The target was the VirK protein of Bradyrhizobium jicamae.

Target sequence: METLVMNRPTRNTLWGCLLVLILAEFYSCDARAQERPFQFITLDCLFRGQLSTTIEQGKLATTVPKDTLAITLSNFDYDKHTAMMIGNAGSDEVSFIPSQKKAVLVQFSKTGNGFMTSVSEPIGGKAIAFHSRHSWLFGEPIISEYQADCKVRK

Starting binder sequence: DIDIDDITVNDFILFIKRLIKKAKKKKKKAKDDDDDDEEEKADKYLRALRRLLKKFKKYGKDNETGNVSGSSKKEAESLARELRAVKDLME

Computed backbone of the complex, before any changes:
């Protein structure tokens, strides 16, 4: 009347437990990669001009520039809080400030110009970025805004 | 002198286009005022600025590949000095 059910490990149960343990190790590595989403990647960004502001005869003058800036973002260092920005004229080490779902890159030039770039966490190998340039040339301001679609380099 | 490490070719192009617009306005005013000397000066500025615009555009294309060399930077500095000289003359 009483059925004694003996629950013992089978060969299929042992392989199932082994598979779960192997998958758990992969998920741990993935979780650590998600904690530092910019580590070990390079982003190729093509920035398009959105707005350029100058001062003409005491008044603001704005244009929509049609040019582009090709900028590579790389060497994101979470320990030093640095990254590299690589453009046509050369490369610069910049401050790297990661936060939830994005990072900000900040640099100042020797002449006191300032540049800020924000870039989203890559999703599906793609990110979006914004780049603001506060430049003075020959004593006159040229304030420019750019937007890019970025791709993770394979 | 000129430190252009933080200035893009696009910044130079935008600056030159603004000066060209200013020189065109000076030429139109000189023509409306029948001032031949000012019209000739404005034409000289326009020719210099258009030449510089062409040179900066070529510089940008020539430096699309790889590393920036020291000779490439010195070319940009020389062009920037010419541009400042034209700007100062237009003041």
């Amino acid at each position: 009347m009483e059925t004694l059910v003996m629950n013992r490990p089978t060969r299929n149960t042992l392989w199932g437990c082994l598979l779960v343990l192997i998958l758990a190790e992969f998920y741990s590595c993935d979780a650590r990669a998600q904690e530092r989403p910019f580590q070990f990647i390079t982003l190729d960004c093509l920035f398009r001009g959105q707005l350029s502001t100058t001062i003409e005869q005491g008044k603001l003058a704005t244009t929509v520039p049609k040019d582009t800036l090709a900028i590579t973002l790389s060497n994101f260092d979470y320990d030093k809080h640095t990254a590299m920005m690589i453009g046509n004229a050369g490369s610069d080490e910049v401050s790297f400030i990661p936060s939830q779902k994005k990072a900000v890159l900040v640099q100042f030039s020797k002449t006191g110009n300032g540049f800020m770039t924000s870039v989203s966490e890559p999703i599906g190998g793609k990110a979006i970025a914004f780049h603001s340039r506060h430049s003075w040339l020959f004593g006159e301001p040229i304030i420019s805004e750019y937007q890019a679609d970025c791709k993770v380099r394979k | 002198d000129i430190d252009i490490d933080d200035i893009t070719v696009n910044d130079f192009i935008l600056f030159i286009k603004r000066l060209i617009k200013k020189a065109k306005k000076k030429k139109k005013k000189a023509k409306d005022d029948d001032d031949d000397d000012e019209e000739e000066k404005a034409d000289k500025y326009l020719r210099a600025l258009r030449r510089l615009l062409k040179k900066f555009k070529k510089y940008g294309k020539d430096n699309e590949t790889g590393n920036v060399s020291g000779s490439s930077k010195k070319e940009a500095e020389s062009l920037a000095r010419e541009l400042r000289a034209v700007k100062d003359l237009m003041e």

All structures and outcomes described here were computed predictions, not laboratory measurements.

The binder bearing N10R+R18H was predicted to hold the target far less well than the starting design. In the binder's first helix, N10 had rested against target D67, while R18 had touched target E56 and formed a salt bridge with target E140. The variant could not be placed reliably, so neither edit could be singled out.

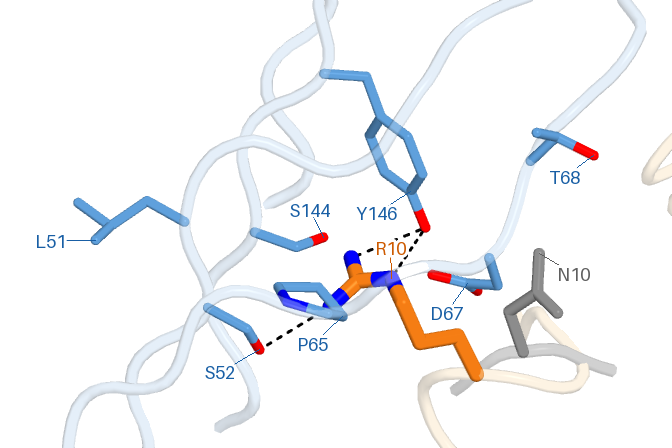
N10R near target S52, P65 and D67, with the old side chain gray, the new one orange and target residues blue. Only one of the repeated predictions is pictured each time, with dashes for its possible hydrogen bonds; a bond that most other predictions lack is treated as absent in the text.

With D11L+R84N, the binder ranked below the starting design in predicted binding. D11, in the first helix, had grazed target S135, L137, I142 and S144, and R84, in the third, had lain against target F138. The variant's binding position was uncertain, leaving the cause unresolved.

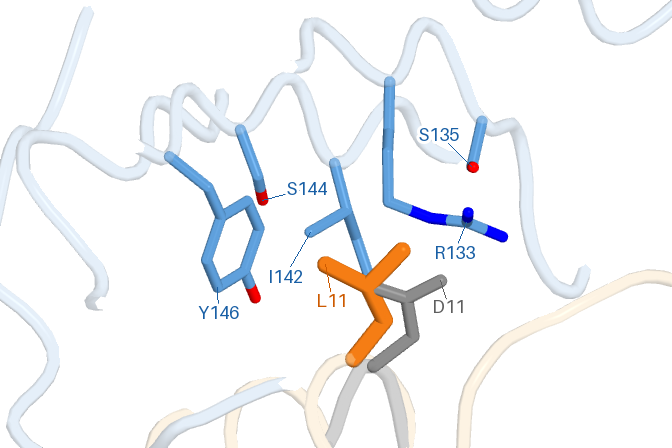
D11L, overlaid on the earlier pose, near target S135, I142 and S144.

Carrying I4V, the binder roughly matched the starting design in modelled binding and was not kept. Neither side chain at this position in the N-terminal loop held a steady target contact, which probably explained the tolerance.

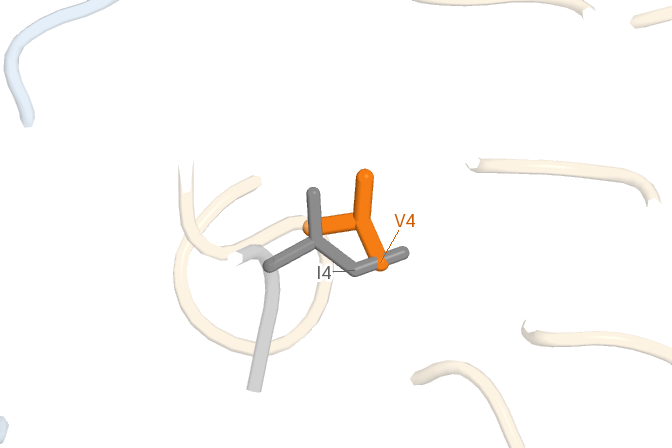
I4V, with no target residue close enough to be drawn.

Incorporating F12N+L83I sharply reduced predicted affinity, and no dependable complex emerged. F12, in the first helix, had leaned on target L137, and L83, in the third, on target F138. A small polar asparagine plausibly suited this hydrophobic patch poorly, although the altered branching at position 83 could also have contributed.

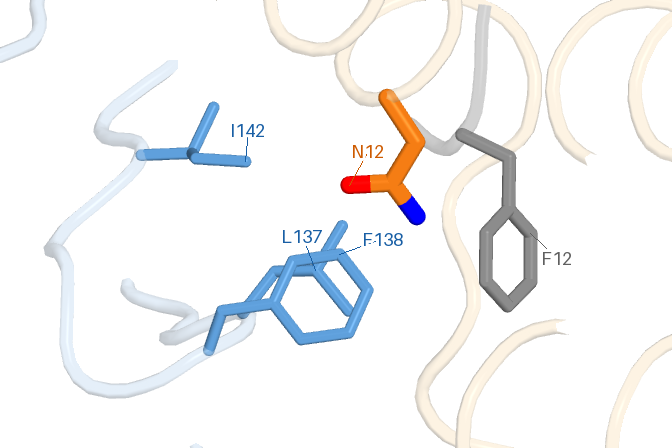
F12N near target L137, F138 and I142.

For R18M, predicted binding improved, and this variant became the best design so far. Arginine had touched target E56 and paired with target E140, whereas methionine lay against target T54 and E140. A flexible nonpolar chain reaching the threonine apparently more than compensated for the lost salt bridge.

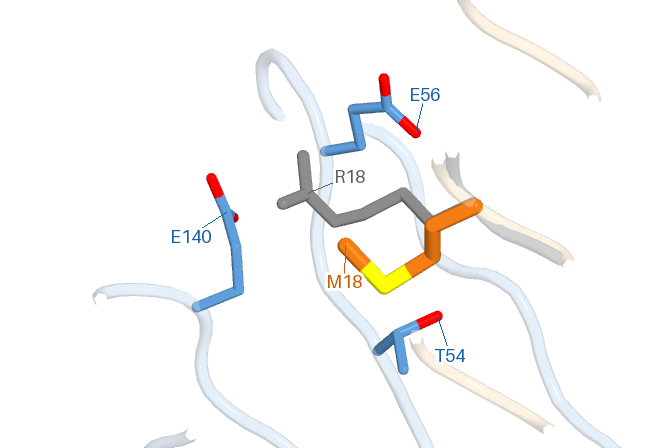
R18M near target T54, E56 and E140, with the old binder overlaid on the new pose.

The binder bearing F15L+K17R, both in the first helix, was predicted to bind better than the best design so far and replaced it. L15 kept the phenylalanine's contacts with target L137, F138 and E140, while position 17 had no steady partner before or after. Binder K87 regained the salt bridge with target E140 that it had in the starting design, and binder G66 gained a backbone hydrogen bond with target T68. The smaller leucine may have let the surfaces settle together, but it was not tested alone.

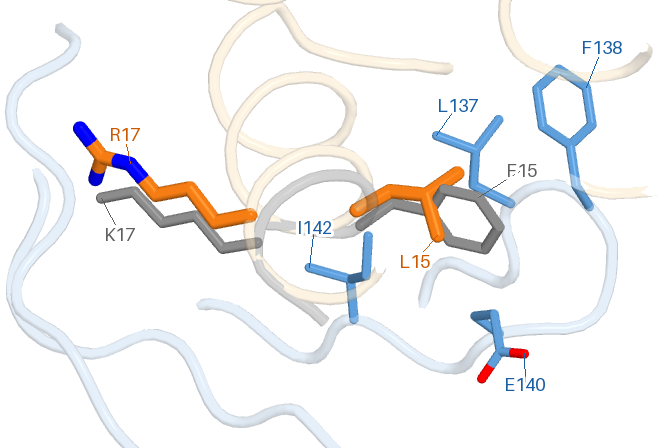
F15L+K17R with target L137, F138, E140 and I142.

With G66T, the binder ranked alongside the best design so far in predicted binding, and glycine was retained. This loop position exchanged its backbone hydrogen bond with target T68 for contact with target L69, seemingly an even trade.

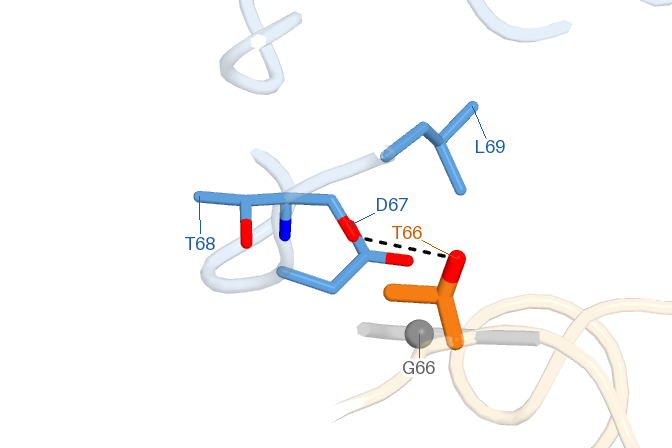
G66T near target D67, T68 and L69.

Carrying I7V, the binder underperformed the best design so far in modelled binding. Both side chains reached from the N-terminal loop to target L137, so the contact partner did not explain the loss. Valine, shorter by a carbon, may have covered that hydrophobic surface less fully.

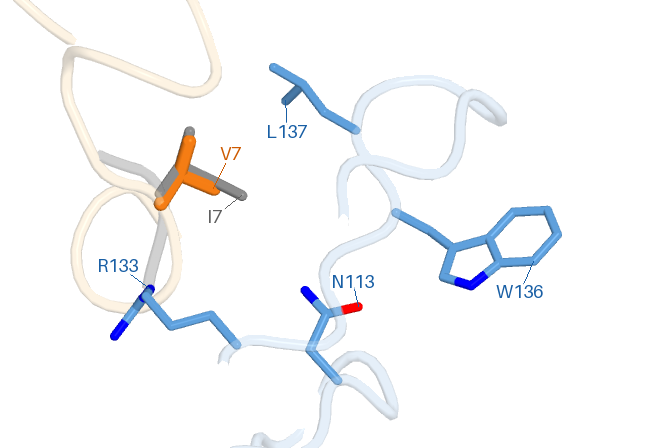
I7V near target N113, R133, W136 and L137.

Incorporating L14F+L83M+K87L greatly lowered predicted affinity. In the first helix, F14 extended the leucine's contacts with target T54 and T63 to target S52, T53, T62 and I142. In the third, M83 and L87 stayed against target F138, but leucine could form neither K87's salt bridge with target E140 nor its hydrogen bond to the F138 backbone. Binder D3 also lost a salt bridge with target K110. The missing polar bonds, or crowding by the phenylalanine, may have outweighed the broader contact.

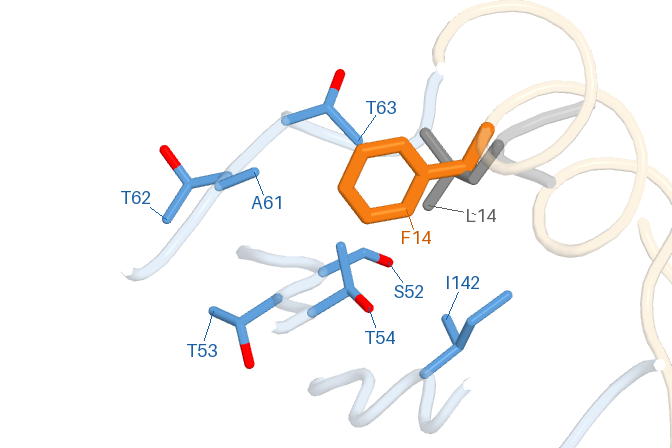
L14F near target S52, T53, T54, T62, T63 and I142.

For K25R+N67P+V68L, predicted binding improved, and all these edits were carried forward into a new best design so far. R25, in the first helix, settled against target Q57, which lysine had only brushed. In the binder's loop, P67 made a backbone hydrogen bond to target N88, where asparagine had been in marginal contact, although neighbouring G66 lost its bond with target T68. L68, like valine, merely skimmed target A89. Arginine's longer reach or a loop stiffened by proline could have accounted for the gain.

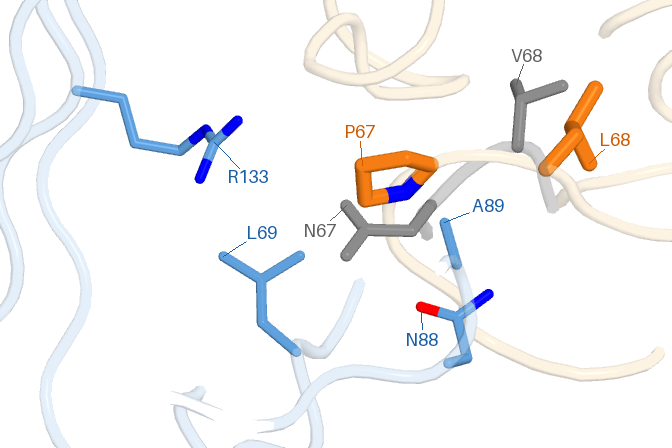
N67P+V68L near target L69, N88, A89 and R133.

The binder bearing F12I+M18L+L68N was predicted to bind far more weakly than the best design so far. I12 scarcely reached target L137, on which phenylalanine had rested. L18 preserved methionine's contacts with target T54 and E56, and position 68 remained peripheral. Binder D6 lost its hydrogen bond to target N113 and its contact with target F115. As with the earlier asparagine, a smaller residue at position 12 was a plausible but unisolated cause.

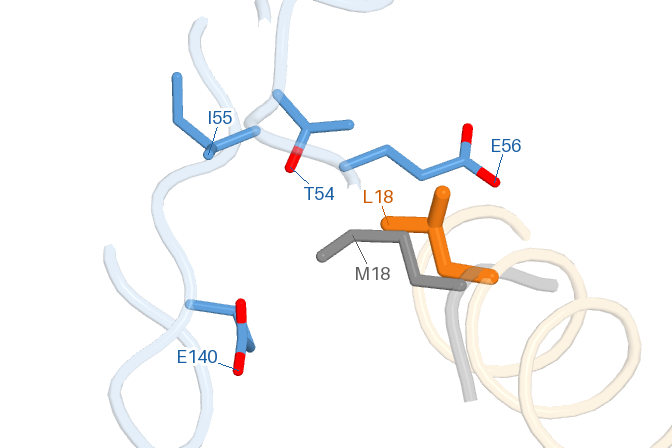
M18L near target T54, I55, E56 and E140.

With L68I+R84F+K87Q, the binder fell below the best design so far in predicted binding. I68 had no steady target contact, and F84 took arginine's place against target F138. Neutral Q87 lost lysine's salt bridge with target E140 and its hydrogen bond to the F138 backbone. Binder D6 also lost hydrogen bonds to target S109, T111 and N113, so weakening at either site could have mattered.

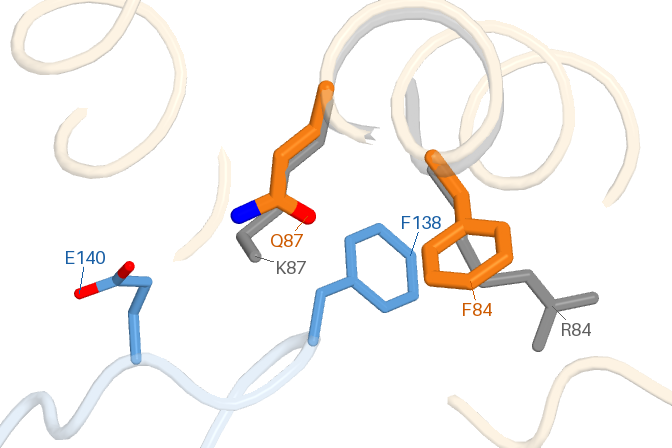
R84F+K87Q near target F138 and E140.

Carrying N10Q, the binder was weaker in modelled binding than the best design so far. Asparagine had hydrogen-bonded to target S52 and touched target D67. Glutamine touched target P65 and D67 without that bond, and binder D6 lost its bonds to target T111 and N113. The longer side chain probably misplaced the amide and disturbed the adjoining loop.

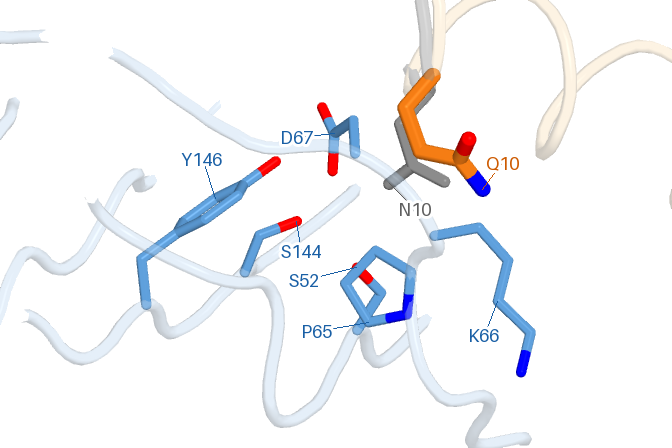
N10Q near target S52, P65 and D67.

Incorporating I7L+A80R+K87P cut predicted affinity severely, and the binder's placement became unreliable. I7 had rested on target L137, A80 had lain at the edge of target F138, and K87 had bonded to target F138 and E140. Proline could not replace those bonds and may have distorted the third helix, though its effect was not separable from the others.

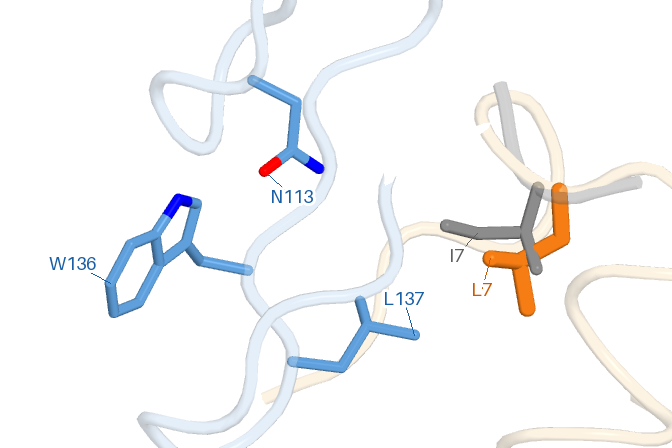
I7L near target N113, W136 and L137.

For D5V+T8S+K21F, predicted binding suffered, and the binder shifted on the target. Position 5 remained marginal, S8 traded threonine's contact with target R133 for contact with target L69 and a hydrogen bond to target N88, and F21 lost lysine's salt bridge with target E56. Binder D6 gained a salt bridge with target R133 but lost its hydrogen bond to target S109, while binder I2 left target F138. The new arrangement apparently did not repay these losses.

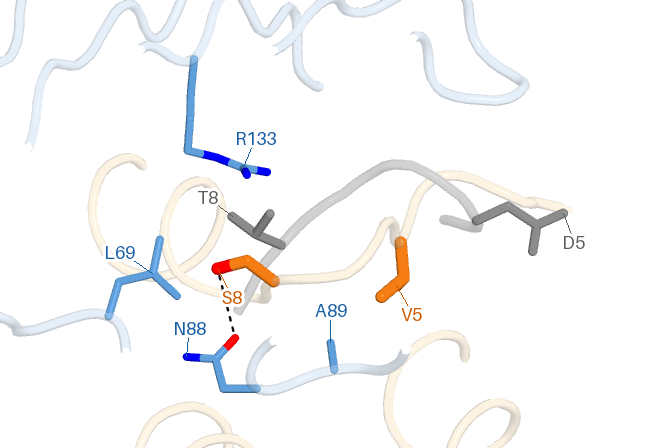
D5V+T8S near target L69, N88, A89 and R133, with the old binder overlaid on the new pose.

The binder bearing T65Y+A80D was predicted to bind far worse than the best design so far, with no trustworthy placement. Binder T65, in a loop, had lightly touched target D67, T68, L69 and N88, and A80 had just reached target F138. These faint contacts did not explain the drop, although added bulk or a charge beside the aromatic ring may have been unfavorable.

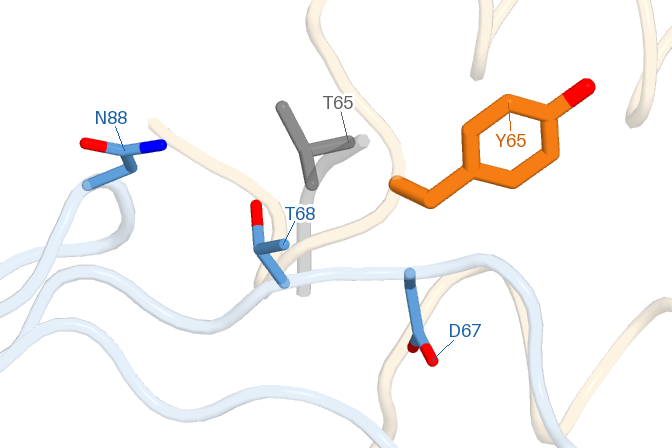
T65Y near target D67, T68 and N88.

The best design overall carried F15L+K17R+R18M+K25R+N67P+V68L. It had a confidently modelled interface and was predicted to bind far better than the starting design.

Final binder sequence: DIDIDDITVNDFILLIRMLIKKAKRKKKKAKDDDDDDEEEKADKYLRALRRLLKKFKKYGKDNETGPLSGSSKKEAESLARELRAVKDLME

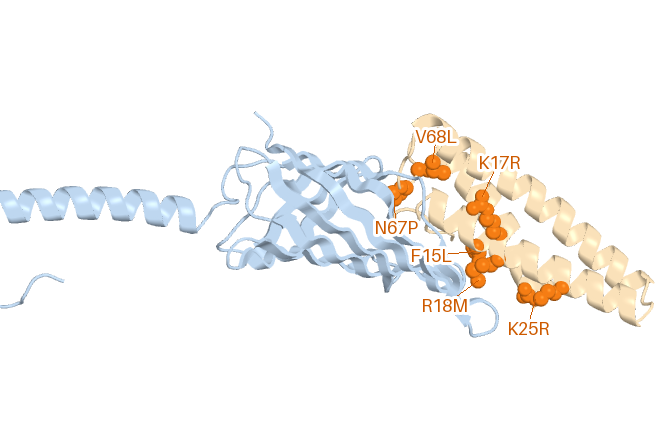
The final complex, with the target pale blue, the binder pale orange and side chains that differ from the start as orange spheres.

The predictions favored hydrophobic cover for target L137 and F138, supplied by binder I2, I7, F12, L15 and L83. Size appeared to matter: isoleucine did better than valine at position 7, while leucine sufficed at position 15. Near target T54, they favored L14 and a methionine rather than arginine at position 18.

Around these contacts, the favored design placed lysines at binder positions 87 and 21, opposite target E140 and E56, a short amide at position 10 for target S52, and an aspartate at position 6 for target S109, T111 and N113. R25 against target Q57 and P67 beside target N88 were favored only as part of a group. The predictions argued against shortening I7 or lengthening N10 and, less certainly because other edits accompanied them, against shrinking F12, removing either lysine's charge or putting a charged residue at position 80.